# Substitutions at a nanobody's interface with CHCHD7

The starting design is a 123-residue nanobody that sits against the helices and adjoining loops of human coiled-coil-helix-coiled-coil-helix domain-containing protein 7 (CHCHD7), mainly through its CDR3 loop. All structures and effects on binding described here are computational predictions, not measurements.

Target sequence: MPSVTQRLRDPDINPCLSESDASTRCLDENNYDRERCSTYFLRYKNCRRFWNSIVMQRRKNGVKPFMPTAAERDEILRAVGNMPY

Starting design: EVQLVESGGGLVQPGRSLTLSCAASGFTFSSYAMGWYRQAPGKQRELVAAIMSGSVLYADSVKGRFTISRDNAKNSIYLQMNSLRPEDTALYYCAKPEFDYAFYFDETGMDYWGQGTQVTVSS

Co-folded model of the target and the binder:
Amino acid sequence: MPSVTQRLRDPDINPCLSESDASTRCLDENNYDRERCSTYFLRYKNCRRFWNSIVMQRRKNGVKPFMPTAAERDEILRAVGNMPY
Amino acid sequence: EVQLVESGGGLVQPGRSLTLSCAASGFTFSSYAMGWYRQAPGKQRELVAAIMSGSVLYADSVKGRFTISRDNAKNSIYLQMNSLRPEDTALYYCAKPEFDYAFYFDETGMDYWGQGTQVTVSS
């Protein structure tokens, strides 16, 4: 079975991989000056907030999996029209 | 108010063991993933171990030596640290995310932090 670390990098499991990686890249490029990276941290937090709201709605409605797969998330984002994060 | 209070740190010799505890209050404890993080002098804070409903995650450097566990009745998580090495010397923190969705275990995904408990491994 894949390790828990590999599962956290699986795009079907973690919807905010790009935003997490962008935040880490910013820190690496700016000598860990967190103030220079505040926009990336905010975007990452908004990504987590948005998908958490979708998970909560799917739990309420009994729709599984509660975290949409990567393909389902693409569909949801297209339906929203504007990037929510 | 969310409170996370770590305890159990100390000075130990290499090869010895310690158990850290984190007492939590101010939220529905069983709903949230939680984690142990550490920060060595002059280094960035890094994940040590995280616990979710039904599963655990370890940093590669501690796999096989450290065990995270959870007691929902006591609103606590624990870190059993065996075969301690000098490079495990750090301030150890307990943390939780703002959201109960459990897939964000890097430092930037955690929102509430304890004060830390010092672990020093030295001859």
């Amino acid at each position: 079975m894949p390790s828990v670390t590999q599962r956290l990098r699986d795009p079907d499991i973690n919807p905010c991989l790009s935003e997490s990686d962008a935040s880490t890249r910013c820190l690496d490029e700016n000598n860990y000056d967190r103030e220079r990276c505040s926009t990336y941290f905010l975007r990452y937090k908004n990504c987590r907030r948005f998908w958490n709201s979708i998970v909560m709605q799917r739990r309420k409605n009994g729709v599984k999996p509660f975290m949409p797969t990567a393909a389902e998330r693409d569909e949801i984002l297209r339906a929203v029209g504007n990037m929510p994060y | 108010e969310v409170q996370l209070v770590e305890s159990g740190g100390g000075l130990v010799q290499p090869g010895r063991s310690l158990t850290l505890s984190c007492a939590a209050s101010g939220f529905t404890f069983s709903s949230y993933a939680m984690g142990w993080y550490r920060q060595a002098p002059g280094k960035q804070r890094e994940l040590v171990a995280a616990i979710m409903s039904g599963s655990v995650l370890y940093a590669d450097s501690v796999k096989g030596r450290f065990t995270i566990s959870r007691d929902n009745a006591k609103n606590s998580i624990y870190l059993q640290m065996n075969s301690l090495r000098p490079e495990d010397t750090a301030l150890y923190y307990c943390a939780k995310p703002e959201f109960d969705y459990a897939f964000y275990f890097d430092e930037t995904g955690m929102d509430y932090w304890g004060q830390g408990t010092q672990v020093t491994v030295s001859s």

Numbering runs sequentially along each chain, without an antibody scheme. The binder's Phe99, Tyr101, Phe103, Tyr104 and Phe105 form an aromatic surface, while its Glu98, Asp100 and Asp111 make salt bridges with basic target residues. Each variant is compared with the parent sequence, meaning the best design up to that point.

## F103H

Problem: Binder Phe103 rests against target Leu8 and Ile13. What happens with histidine in its place?

Solution: The modelled interface deteriorates, and Phe103 stays. No reliable pose emerges, but a smaller, more polar ring plausibly suits these aliphatic neighbours less well.

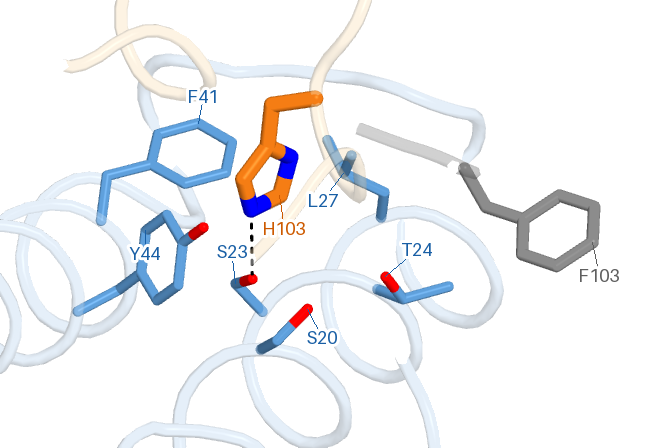
F103H, with the old binder overlaid on the new pose, showing the old side chain in gray, the new in orange and target residues including Phe41 and Tyr44 in blue. Throughout, dashed lines are the polar contacts of just the one model drawn; some don't hold up in repeat predictions, and the text doesn't count them.

## Y101F

Problem: Binder Tyr101 touches target Met67. What does removing its hydroxyl do?

Solution: The substitution is expected to hurt and is dropped. The binder cannot be placed with confidence, so a polar role for the hydroxyl is only an inference.

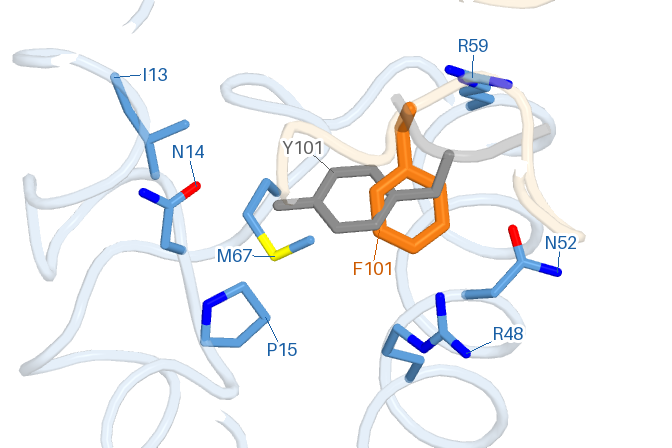
Y101F with target residues including Arg48, Asn52 and Met67.

## F99Y

Problem: Binder Phe99 lies against target Arg48, Arg49 and Asn52. How does tyrosine compare?

Solution: The modelled interface improves, and F99Y enters the parent sequence. Tyr99 touches the same residues, so the contacts alone do not explain the gain. Its hydroxyl may suit these polar surroundings while the ring preserves the packing.

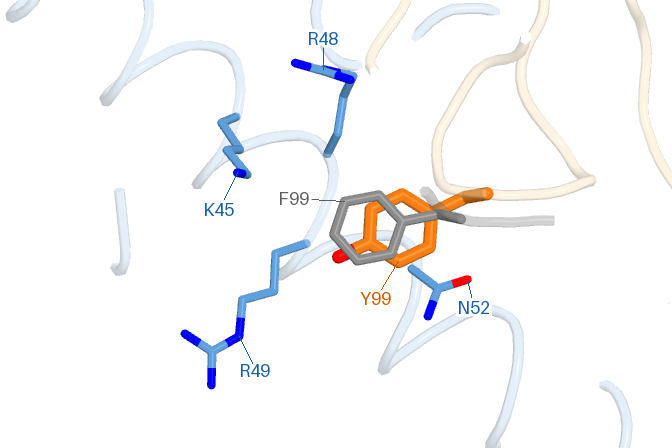
F99Y with target Lys45, Arg48, Arg49 and Asn52.

## F105W

Problem: Binder Phe105 contacts target Leu8. What follows from enlarging it to tryptophan?

Solution: This is predicted to be strongly deleterious, so Phe105 remains. There is no dependable pose to inspect, though the bulkier indole may not fit beside Leu8.

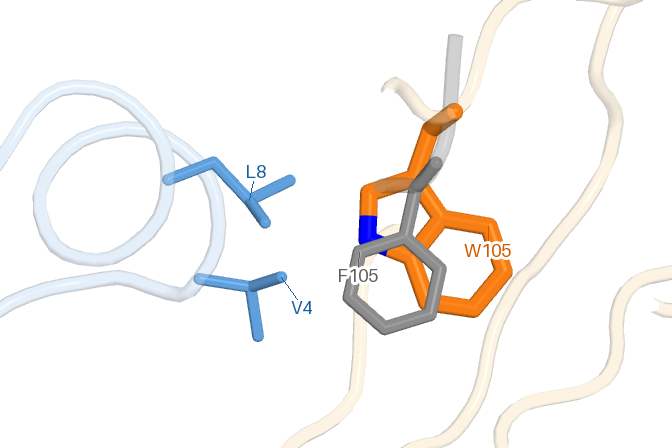
F105W with target Val4 and Leu8.

## Y99R

Problem: Binder Tyr99 meets target Arg48, Arg49 and Asn52. How does arginine fare there?

Solution: The modelled interface deteriorates sharply, and Tyr99 is retained. The variant's placement is uncertain, but repulsion from the target's arginines is a likely cause.

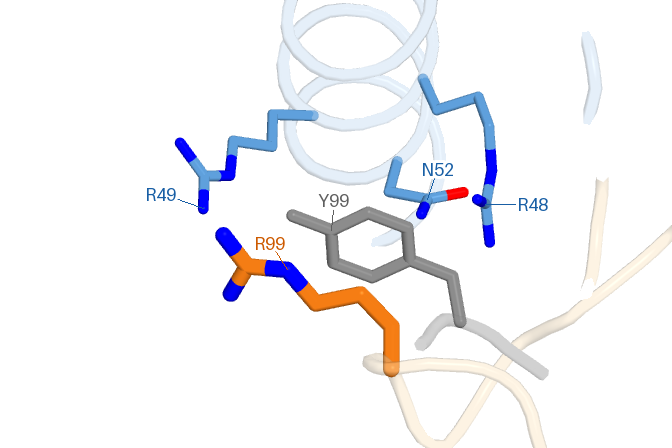
Y99R with target Arg48, Arg49 and Asn52.

## F103H alongside Tyr99

Problem: Binder Phe103 still touches target Leu8 and Ile13. What does histidine do now that the parent sequence carries Tyr99?

Solution: It is expected to hurt badly and is discarded. Again no trustworthy pose results, consistent with histidine being a poor match for this hydrophobic patch.

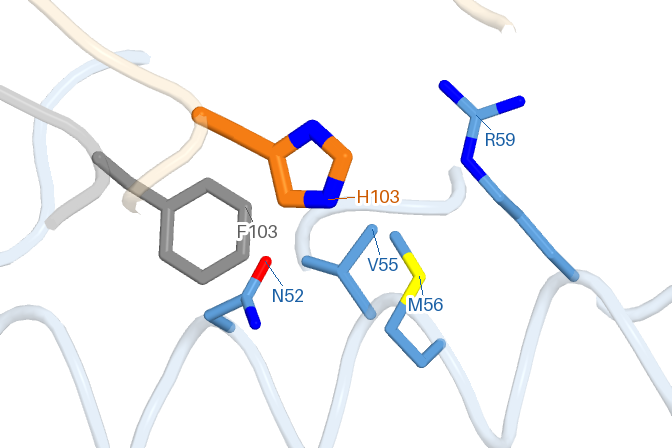
F103H, with the old binder overlaid on the new pose, and target Asn52, Val55, Met56 and Arg59.

## F103Y

Problem: What if binder Phe103, beside target Leu8 and Ile13, becomes tyrosine?

Solution: The substitution is predicted to be beneficial and is carried forward. In place of the earlier packing, the backbone of Tyr103 hydrogen-bonds to target Asn14. Binder Ser55 gains a hydrogen bond to target Arg7, while binder Tyr101 loses contact with target Val55. The benefit may come from the loops settling differently, rather than from the hydroxyl directly.

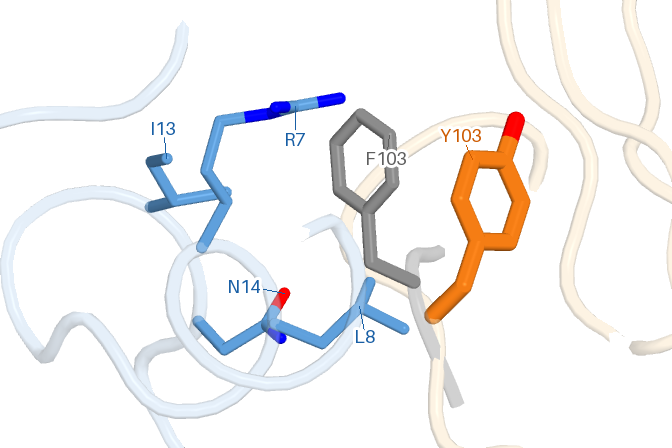
F103Y with target Arg7, Leu8, Ile13 and Asn14.

## Y103Q

Problem: Binder Tyr103 bonds to target Asn14 through its backbone. What is the effect of glutamine here?

Solution: The modelled interface deteriorates, so Tyr103 stays. Gln103 touches target Ile13, and contacts shift elsewhere: binder Tyr101 hydrogen-bonds to the target backbone at Ile13 instead of Arg48, binder Tyr99 leaves Arg48, and binder Ser55 loses target Arg7. A six-membered ring at 103 may help hold the loop in position.

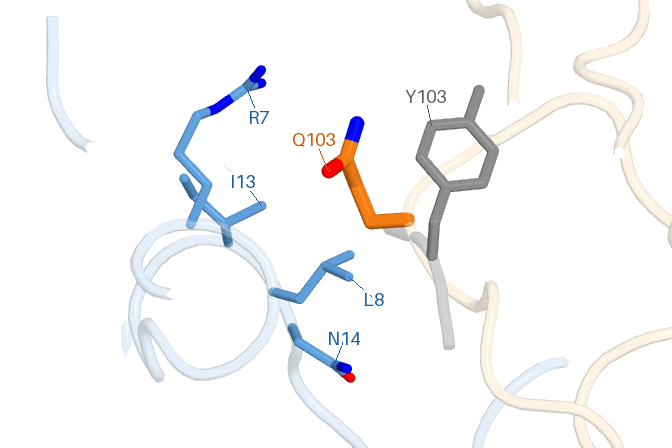
Y103Q with target Arg7, Leu8, Ile13 and Asn14.

## L57H/Y99S

Problem: Binder Leu57, in CDR2, touches target Val4, and binder Tyr99 covers target Arg48, Arg49 and Asn52. What happens when they become histidine and serine?

Solution: Together they are predicted to be highly deleterious, and neither is kept. No clear pose is obtained. Both substitutions could remove useful packing, but their shares cannot be separated.

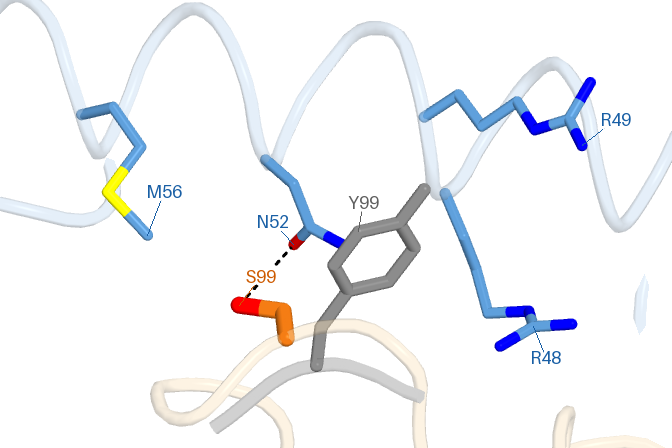
Y99S with target Arg48, Arg49, Asn52 and Met56.

## Y99F/Y101T

Problem: Binder Tyr99 contacts target Arg48, Arg49 and Asn52. Binder Tyr101 touches target Asn52 and Met67 and hydrogen-bonds to the Arg48 backbone. How do phenylalanine and threonine, respectively, compare?

Solution: The pair is expected to hurt, though with some doubt, and is set aside. Phe99 keeps the same neighbours. Thr101 hydrogen-bonds to target Asn52 and touches Val55, but lacks the Met67 contact and the Arg48 bond. Binder Tyr104 also loses its hold on target Asn14 and Cys16. These losses may outweigh gains elsewhere, such as a salt bridge from binder Glu98 to target Lys45.

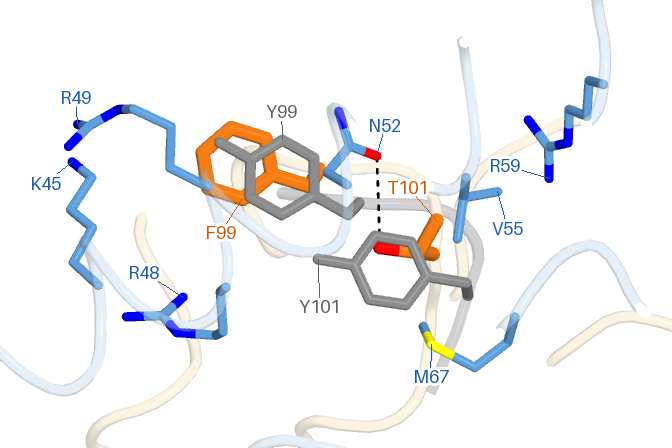
Y99F/Y101T with target residues including Arg48, Asn52, Val55 and Met67.

## T108V

Problem: Binder Thr108 only grazes a target patch that includes Leu27, Phe41 and Tyr44. What does the similarly sized valine do?

Solution: The modelled interface improves, and T108V joins the parent sequence. Val108 nestles against Phe41 and Tyr44, probably because a methyl suits these rings better than a hydroxyl. Binder Asp106 also gains packing and a hydrogen bond with Tyr44, and binder Met52 reaches target Val4.

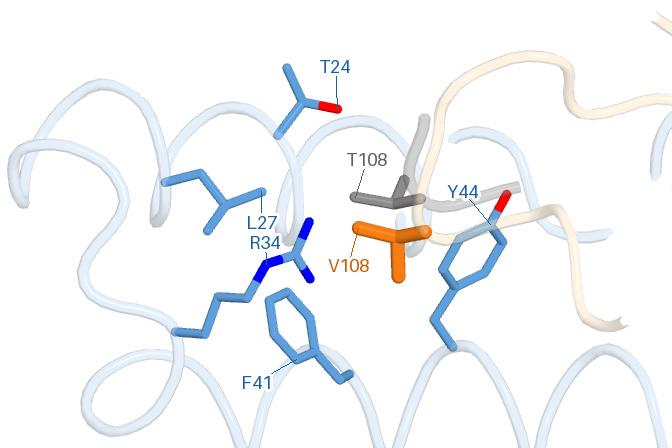
T108V with target Thr24, Leu27, Arg34, Phe41 and Tyr44.

## Y103F

Problem: Binder Tyr103 retains its backbone bond to target Asn14. With Val108 present, what does returning to phenylalanine do?

Solution: The substitution is predicted to be neutral, and the parent sequence keeps Tyr103. Phe103 lies against target Leu8, Ile13 and Asn14, while binder Tyr101 adds packing with target Arg48 and Trp51. This may offset the lost bond, and the hydroxyl appears dispensable in this background.

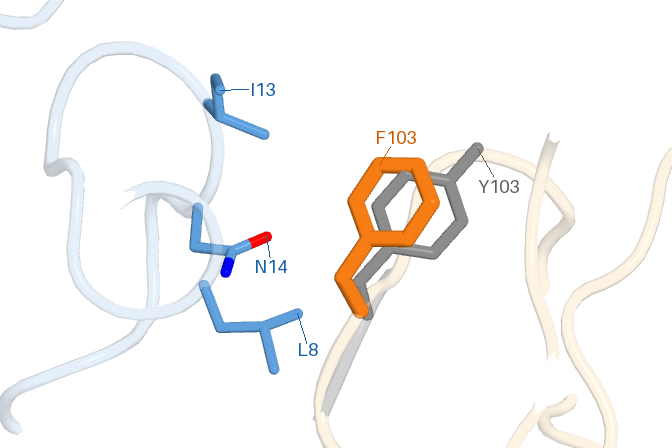
Y103F with target Leu8, Ile13 and Asn14.

## G109D

Problem: The backbone of binder Gly109 hydrogen-bonds to target Arg48. What comes of placing aspartate here?

Solution: It is expected to hurt severely, so Gly109 remains. Asp109 hydrogen-bonds to target Ser20 and Tyr44 instead of Arg48, and the bonds from binder Tyr103 to target Asn14 and binder Tyr104 to target Cys16 disappear. The added side chain may distort the loop or repel binder Asp106, which also engages Ser20 and Tyr44.

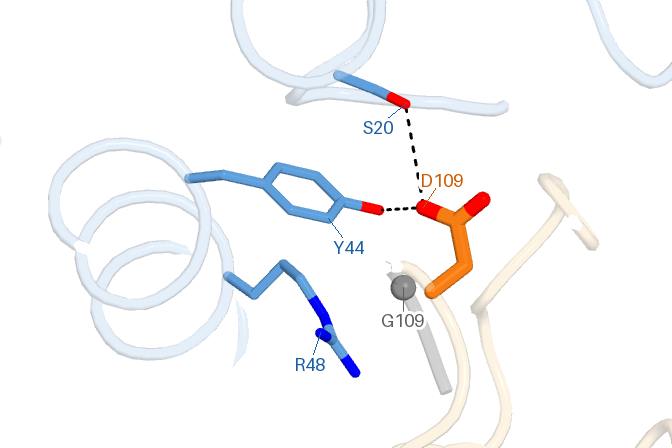
G109D with target Ser20, Tyr44 and Arg48.

## S55G

Problem: Binder Ser55, in CDR2, hydrogen-bonds to target Arg7. What happens with glycine?

Solution: The modelled interface improves slightly, and S55G is kept. Gly55 gives up the bond and only skims target Val4 and Arg7, while binder Tyr101 gains packing against target Arg48. The contacts offer no clear explanation, though glycine may let CDR2 relax.

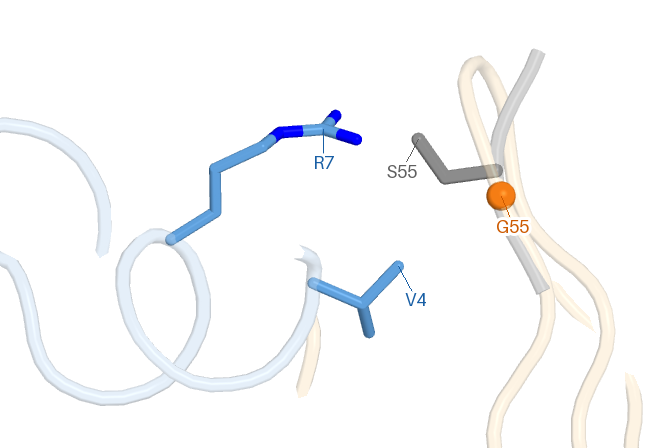
S55G with target Val4 and Arg7.

## S55G/F99Y/F103Y/T108V

The best design overall combines these substitutions. It is predicted to be far better than the starting design, with moderate confidence in its modelled interface.

Final design: EVQLVESGGGLVQPGRSLTLSCAASGFTFSSYAMGWYRQAPGKQRELVAAIMSGGVLYADSVKGRFTISRDNAKNSIYLQMNSLRPEDTALYYCAKPEYDYAYYFDEVGMDYWGQGTQVTVSS

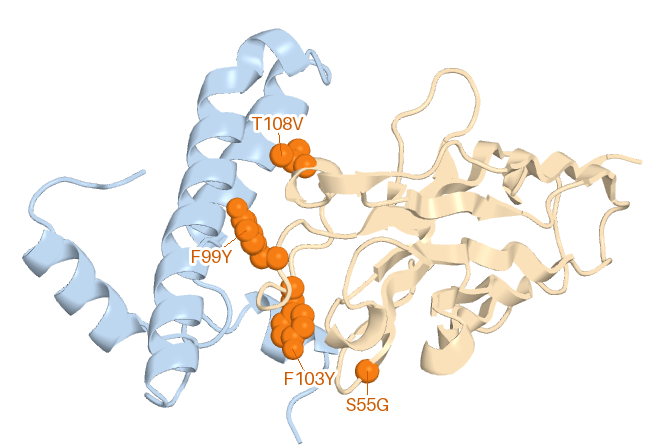
The whole final complex, with the target pale blue, the binder pale orange and side chains that differ from the start as orange spheres.

## What CHCHD7 wants from a binder

The predictions favor an aromatic CDR3 spread around target Tyr44 and Arg48. On the binder, they prefer tyrosine at 99 and 101, tyrosine or phenylalanine at 103, phenylalanine at 105, hydrophobic valine at 108 and glycine at 109, with a slight preference for glycine at 55.

Binder Tyr104 and Asp106 also engage target Tyr44, and binder Asp100, Glu107 and Asp111 pair with target Arg59, Arg34 and Arg48, respectively, although no variant tests these positions.

The predictions argue against positive charge at 99, loss of the hydroxyl at 101, histidine or glutamine at 103, bulky tryptophan at 105 and aspartate at 109.